Nanobody replacements against a LIM zinc-binding protein

The target is a LIM zinc-binding domain-containing protein from the nematode group Tylenchina, possibly just one domain of it. The binding site spans loops near its N terminus and several helices, including one near its C terminus.

Target sequence: MHIPGNNPPLCDICSEPVDFTEPKVKIQKQIIHKECFKCIICDEQLEIGCCAMDHGLCRYFGPMWFCQVHMGLGSGEKYALMKQRMQEMRQK

Starting nanobody (VHH): QVQLQESGGGLVQAGGSLRLSCAASGTTENIKRMGWYRQAPGKERELVASITRYGVTKYADSVKGRFTISRDNAKNTVYLQMNSLKPEDTAVYYCAVSNFRYRGIFAEGAYWGQGTQVTVSS

In silico complex, binder last:
Amino acid sequence: MHIPGNNPPLCDICSEPVDFTEPKVKIQKQIIHKECFKCIICDEQLEIGCCAMDHGLCRYFGPMWFCQVHMGLGSGEKYALMKQRMQEMRQK
Amino acid sequence: QVQLQESGGGLVQAGGSLRLSCAASGTTENIKRMGWYRQAPGKERELVASITRYGVTKYADSVKGRFTISRDNAKNTVYLQMNSLKPEDTAVYYCAVSNFRYRGIFAEGAYWGQGTQVTVSS
């Protein structure tokens, strides 16, 4: 049984608890593990003010963030690079 | 690299129960999500249930209340308890495991088992 009021929030990226002792980011009504606040294409650690979501992709897949290099790409190219990365991770 | 060992499928009468197991081995320290998909002949593969390391679950509407997913993190093993089985549950069930952190992306980045047949007779 947990103590009322100590139930940690879930990370908006991974749906795992964000323990009160863990580094976290609060941005645009999202609560995100610091470790999860990374570019979905290149895994670069993100900082507030140096990243963006893609409105179209987030409607289908939920929150995901892009670094300054990748945030300027069109949604189709972002999706293609995202898929390529997932395929590379699966094969390894 | 992740290898998956599935077990527990078979033939059962309607109303019966089966328990599927899937053990992951290899590079398992970063497994974020485990679960099952199923595919009946002529149909698309669909998510049945998934579970995260911390026990956050998701179920297809068609199985809620009948199927229970659970996970043993020490053994890197996921279980699907299937109760009150119906002929409509007949399908090949595939274990899926992902180390990709994004909750909206599971099948696209998953390692897959070979599949196990579940047949529910009337």

All structures and binding effects described here are computed predictions, not laboratory measurements. Residues are numbered sequentially along each chain, not by an antibody scheme. At the start, the binder's CDR2 loop meets target Glu16 and Pro17, while its CDR3 loop reaches from target Ile13 to the helix bearing Met86 and Arg90. Each trial modifies the incumbent, the best design so far, and is compared with it.

Trial 1. Binder Ile105, in CDR3, rests against target Phe61, Met82 and Met86. What does I105W do?

Result: Predicted affinity is much higher, and this variant becomes the incumbent. Trp105 keeps those contacts and adds target Ile40, Met64 and Tyr79, suggesting that its large ring fills a hydrophobic pocket more completely. Elsewhere, binder Phe100 gains contact with target Arg85, while binder Arg103 loses its packing along target Ile13 to Ser15.

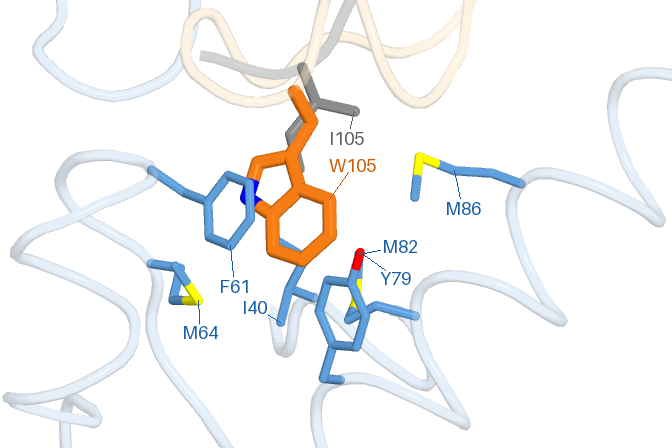
I105W, with the old side chain in gray, the new one in orange, and target Ile40, Phe61, Met64, Tyr79, Met82 and Met86 in blue. Each close-up shows one of several predicted models, with close polar atoms joined by dashes; the text goes by what most predictions agree on, which may be fewer bonds.

Trial 2. In CDR2, binder Tyr54 lies against target Glu16 and Pro17, its backbone hydrogen-bonded to Glu16. How does Y54R fare?

Result: The replacement is predicted to be beneficial and is carried forward. Arg54 makes the same contacts, so they do not explain the gain. A more polar side chain may suit this acidic loop better than an aromatic ring.

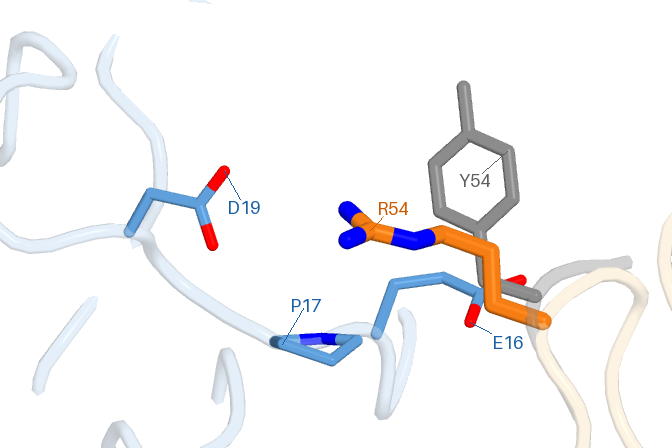
Y54R beside target Glu16, Pro17 and Asp19.

Trial 3. Binder Thr52 (CDR2) touches and hydrogen-bonds to target Glu16. Binder Arg101 (CDR3) contacts target Ile13 and Cys36 and bonds to the Glu35 backbone, near the like-charged Lys38. What follows from T52I+R101Q?

Result: The variant is expected to be a much weaker binder and is discarded. Ile52 touches target Ser15 and Glu16 without the hydrogen bond, and binder Arg53 and Arg54 lose their backbone bonds to Glu16. Gln101 only grazes target Ile13 and Cys14. Either replacement could be responsible.

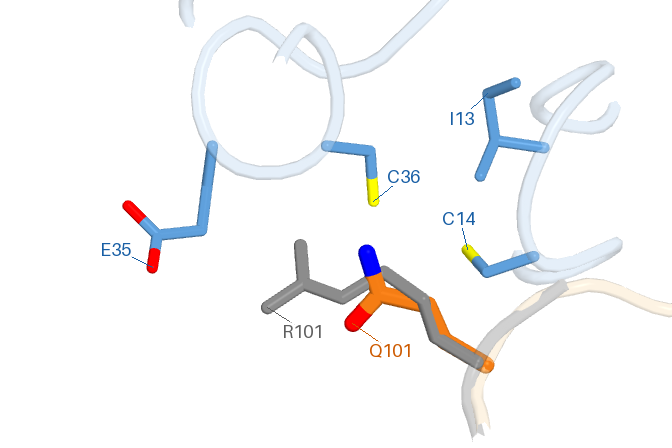
R101Q among target Ile13, Cys14, Glu35 and Cys36.

Trial 4. Binder Tyr111, at the end of CDR3, leans on target Arg90 and hydrogen-bonds to its backbone. What is the effect of Y111P?

Result: It is far inferior by the score, so Tyr111 stays. Pro111 scarcely reaches Arg90, and binder Gln1 loses its backbone bond to target Lys92. Other contacts shift both ways, including a new salt bridge from binder Arg101 to target Asp43. Losing the ring and hydroxyl probably matters, and proline may also distort the loop.

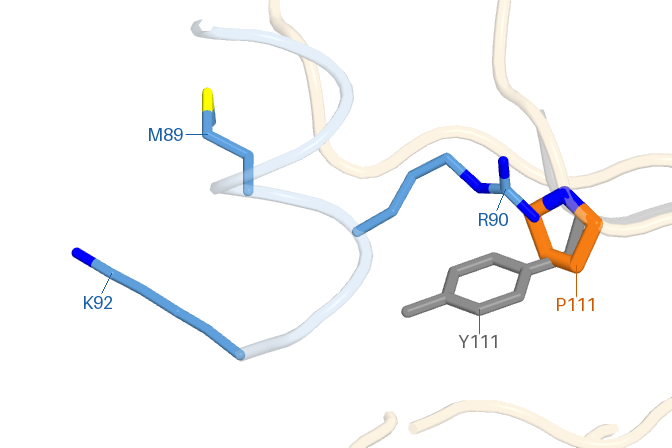
Y111P near target Met89, Arg90 and Lys92.

Trial 5. In CDR3, binder Arg103 hydrogen-bonds to the target Asp12 backbone and pairs backbone to backbone with Ile13, while binder Gly109 just brushes target Met86 and Arg90. How does R103K+G109A compare?

Result: Predicted affinity is higher, and both replacements join the incumbent. Lys103 keeps the Ile13 bond but loses the one to Asp12, and Ala109 settles against Met86. The added methyl contact may help, but neither replacement is tested alone.

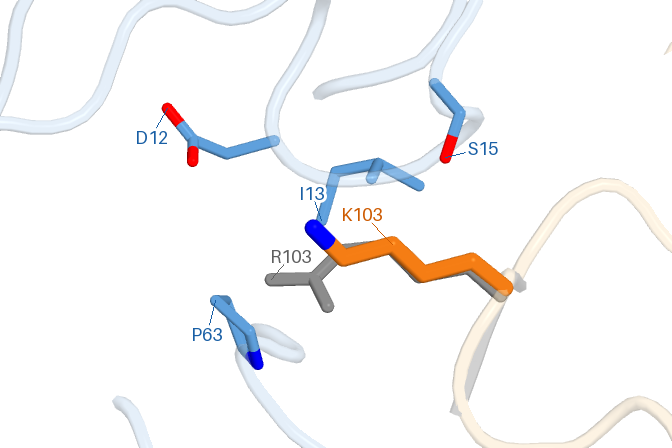
R103K with target Asp12, Ile13, Ser15 and Pro63.

Trial 6. Binder Phe100, in CDR3, contacts target Ile40, Met82, Arg85, Met86 and Met89, and binder Lys103 has its backbone bond to target Ile13. What happens with F100V+K103R?

Result: The pair is expected to hurt greatly and is dropped. Arg103 regains the bond to target Asp12, but Val100 reaches only Met86 and Met89. Among other shifts, binder Arg101 loses its packing against target Ile13 and Cys36. The missing aromatic bulk is a plausible cause, though it is not isolated.

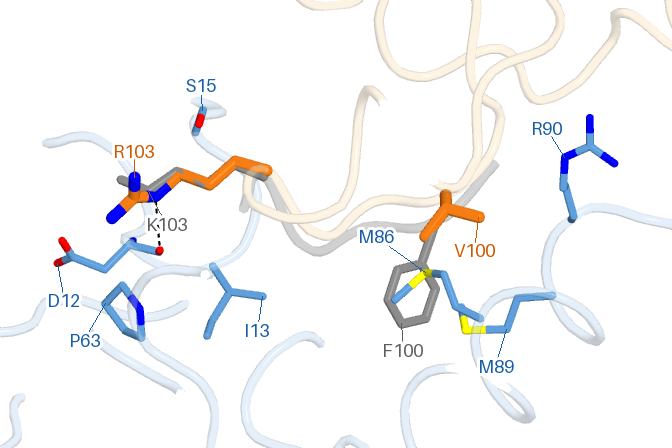
F100V+K103R with target residues including Asp12, Ile13, Met86 and Met89.

Trial 7. Binder Phe100 and Trp105 share contacts with target Ile40, Met82 and Met86. What does F100K+W105K do?

Result: Predicted affinity is much lower, and the incumbent stands. The variant cannot be placed reliably on the target, so its contacts are unknown. Burying two positive charges against a largely hydrophobic surface is probably costly.

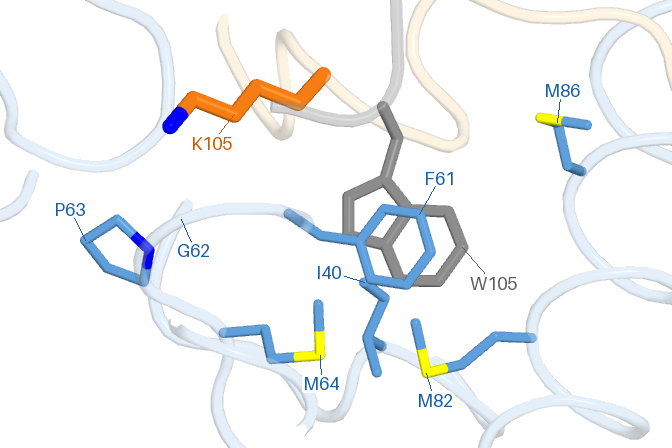
W105K with target residues including Ile40, Phe61, Met64, Met82 and Met86.

Trial 8. In CDR2, binder Arg54 sits against target Glu16 and Pro17, and binder Val56 against target Leu10. How does R54Y+V56P fare?

Result: The combination is predicted to be strongly deleterious and is not kept. Tyr54 retains the backbone bond and packing at Glu16 but loses Pro17, and Pro56 makes only glancing contacts. Reversing trial 2 probably contributes, and proline may add a cost by loosening the Leu10 contact.

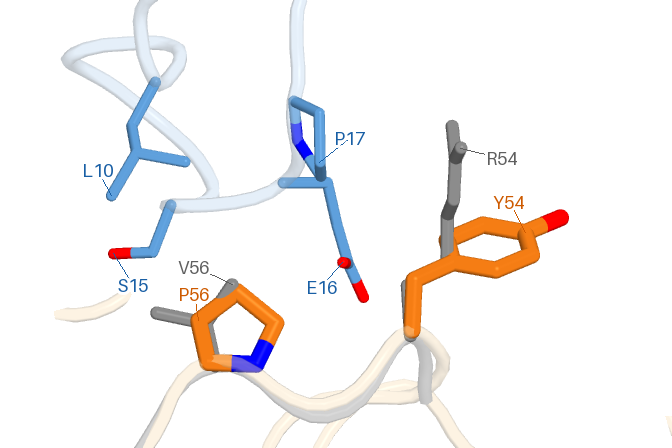
R54Y+V56P beside target Leu10, Ser15, Glu16 and Pro17.

Trial 9. Binder Arg101 reaches target Ile13, Cys36 and the Glu35 backbone, while binder Ala110, also in CDR3, hardly meets target Arg90. What comes of R101V+A110G?

Result: The variant is inferior by the score and is set aside. Val101 trades those contacts for target Cys14, and Gly110 remains marginal. Valine may be too short to replace arginine, although added flexibility from glycine could also matter.

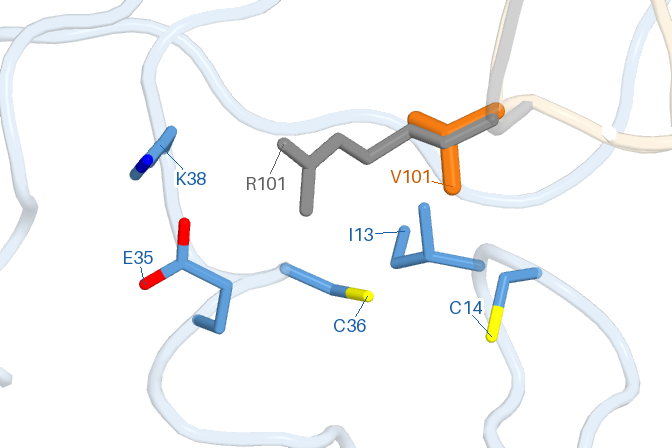
R101V among target Ile13, Cys14, Glu35, Cys36 and Lys38.

Trial 10. Binder Gly104, in CDR3, makes only faint contact with target Phe61. What is the effect of G104T?

Result: Predicted affinity is far lower, so glycine stays. Thr104 hydrogen-bonds to the Phe61 backbone and presses on target Phe61 and Gly62, but binder Trp105 loses target Ile40. The added side chain may shift the loop and unseat the tryptophan, outweighing the new contacts.

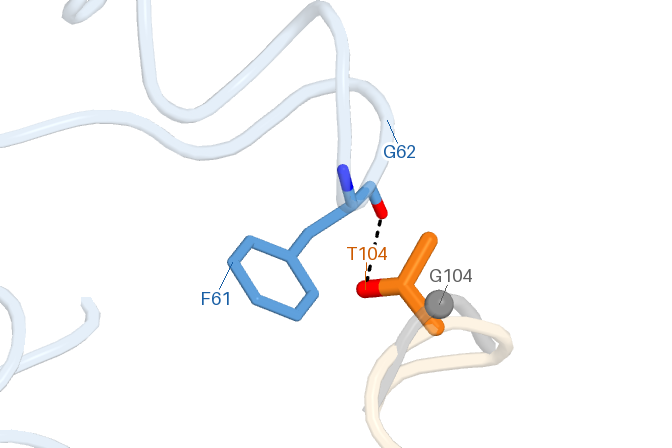
G104T next to target Phe61 and Gly62.

Trial 11. Binder Trp105 lies among target Ile40, Phe61, Met64, Tyr79, Met82 and Met86. How does W105Y compare?

Result: This variant is expected to be a weaker binder, and Trp105 is retained. Tyr105 keeps every partner except Tyr79, and binder Arg101 gains a salt bridge to target Asp43. The smaller ring probably fills the pocket less fully.

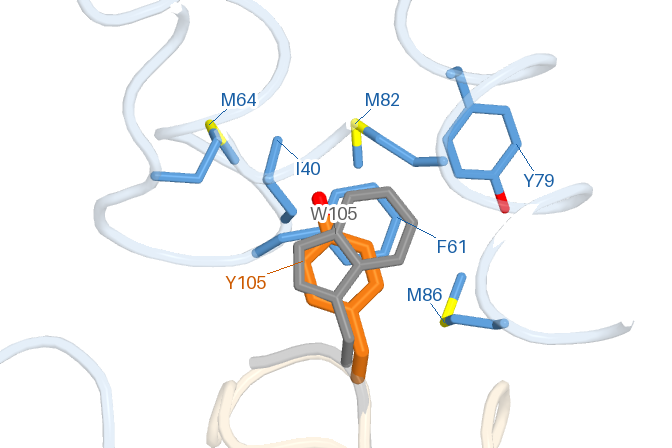
W105Y among target Ile40, Phe61, Met64, Tyr79, Met82 and Met86.

Trial 12. Binder Arg54 touches target Glu16 and Pro17 and bonds to Glu16 through its backbone. What does R54S do?

Result: It is predicted to be neutral, and the incumbent keeps Arg54. Ser54 preserves the backbone bond and exchanges the packing for a side-chain hydrogen bond to Glu16. A positive charge therefore seems unnecessary here.

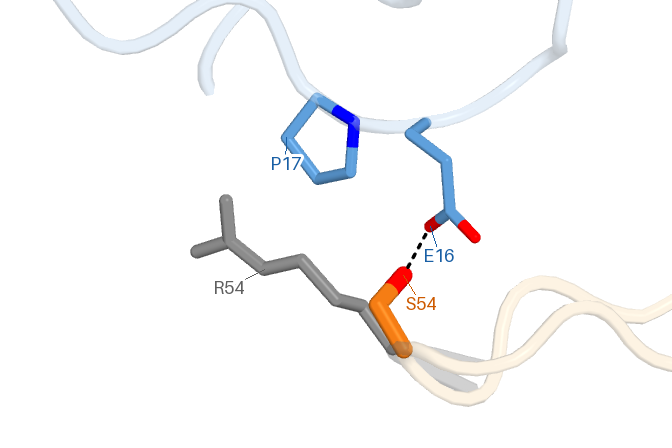
R54S beside target Glu16 and Pro17.

Trial 13. With binder Arg54 on target Glu16 and Pro17, and binder Val56 on target Leu10, what follows from R54I+V56T?

Result: The pair is far inferior by the score and is discarded. The modelled complex is too uncertain for contacts to explain why. Isoleucine removes polarity beside an acidic residue and threonine adds it beside a hydrophobic one, so either may be mismatched.

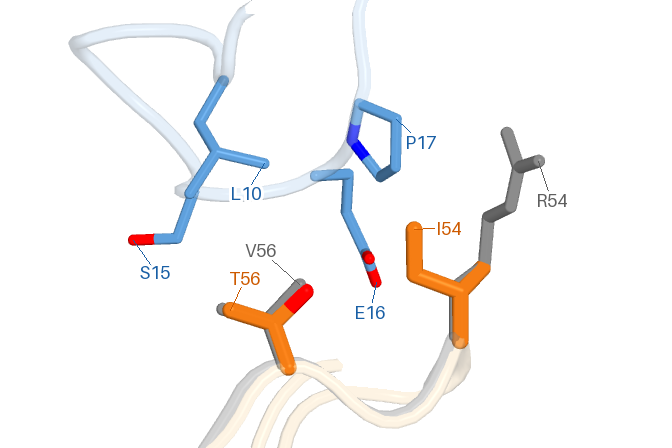
R54I+V56T laid onto the incumbent's pose, with target Leu10, Ser15, Glu16 and Pro17.

Trial 14. Binder Arg53, in CDR2, hydrogen-bonds through its backbone to target Glu16. How does R53K fare?

Result: Predicted affinity is about the same, and Arg53 stays. Lys53 makes the same bond, presumably because a conservative side-chain swap leaves the backbone in place.

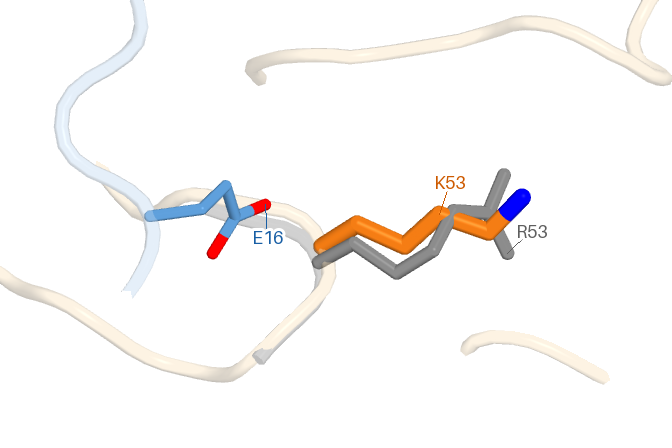
R53K next to target Glu16.

Trial 15. Binder Asn99, in CDR3, only skims target Met89. What happens with N99T?

Result: The replacement is expected to make little difference and is not adopted. Thr99 touches Met89 just as lightly, which suggests that neither side chain contributes much to the interface.

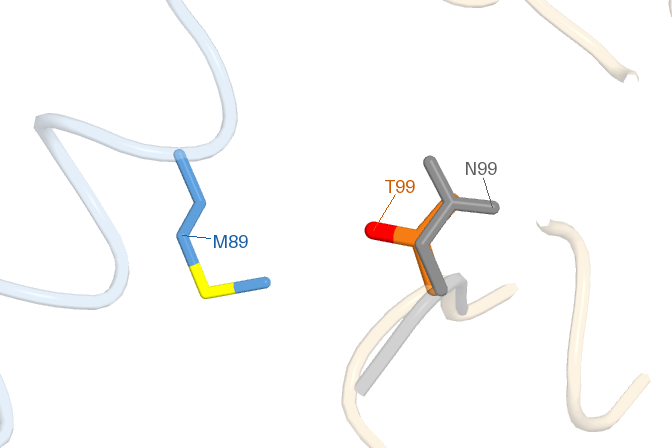
N99T near target Met89.

Trial 16. Binder Val56 contacts target Leu10, and binder Tyr111 both touches and hydrogen-bonds to target Arg90. What is the effect of V56L+Y111A?

Result: It is predicted to be highly deleterious, and the incumbent remains. Leu56 and Ala111 are left with only slight contacts, and the hydrogen bond is gone. Together with trial 4, this suggests that the tyrosine matters, though the leucine may share the cost.

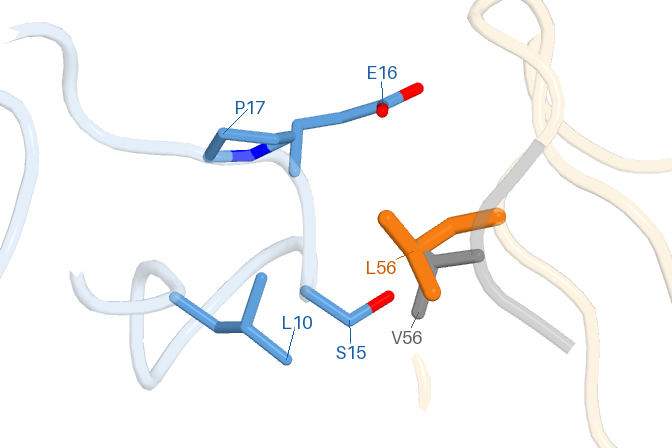
V56L beside target Leu10, Ser15, Glu16 and Pro17.

Trial 17. Binder Trp105 occupies the pocket lined by target Ile40, Phe61, Met64, Tyr79, Met82 and Met86. What does W105I do in the current incumbent?

Result: Predicted affinity is lower, so tryptophan stays. Ile105 holds only Phe61 and Met86. As in trials 1 and 11, the pocket appears to prefer the larger side chain.

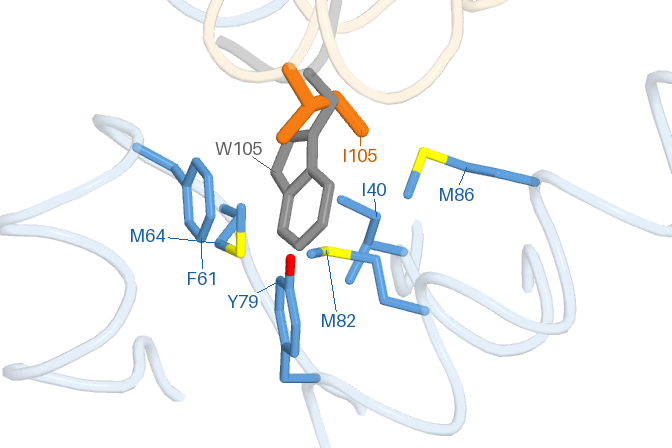
W105I among target Ile40, Phe61, Met64, Tyr79, Met82 and Met86.

Trial 18. Binder Tyr102, in CDR3, rests on target Ile13 and Ile40 and hydrogen-bonds to the Lys38 backbone. How does Y102W compare?

Result: It is superior by the score and is kept. Trp102 gives up the hydrogen bond, retains both isoleucine contacts and adds target Met64. Broader hydrophobic packing seems to outweigh the lost bond.

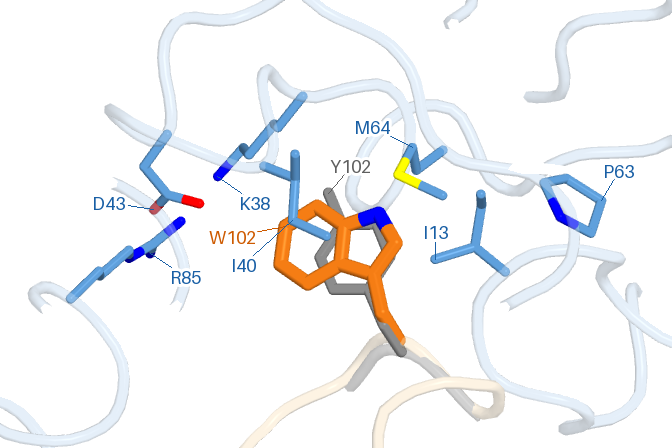
Y102W with target residues including Ile13, Lys38, Ile40 and Met64.

The best design overall carries Y54R+Y102W+R103K+I105W+G109A. Its predicted affinity is much higher than that of the starting nanobody, and its interface is modelled with confidence.

Final sequence: QVQLQESGGGLVQAGGSLRLSCAASGTTENIKRMGWYRQAPGKERELVASITRRGVTKYADSVKGRFTISRDNAKNTVYLQMNSLKPEDTAVYYCAVSNFRWKGWFAEAAYWGQGTQVTVSS

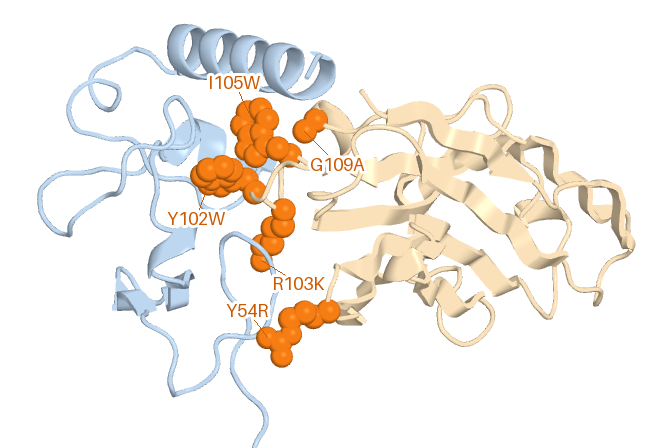
The whole final complex, with the target in pale blue, the binder in pale orange and the side chains that differ from the start as orange spheres.

The predictions favor, above all, large aromatic side chains in CDR3 against the target's hydrophobic surface around Ile40, Met64 and Met86. Tryptophan is the best residue tried at binder positions 102 and 105, and Tyr111 is favored against target Arg90. Paired replacements give less direct support for binder Phe100, the long Arg101, and Lys103 together with Ala109. In CDR2, the predictions favor keeping the hydrogen bonds to target Glu16, with arginine or serine at binder position 54 and probably Thr52, while binder Val56 appears to suit target Leu10. Binder positions 53 and 99 tolerate the conservative replacements tried.

The predictions argue against smaller side chains at binder position 105, lysines at 100 and 105 together, threonine in place of Gly104, and loss of Tyr111. On this target, an extra hydrogen bond appears to be worth less than keeping the aromatic side chains well seated.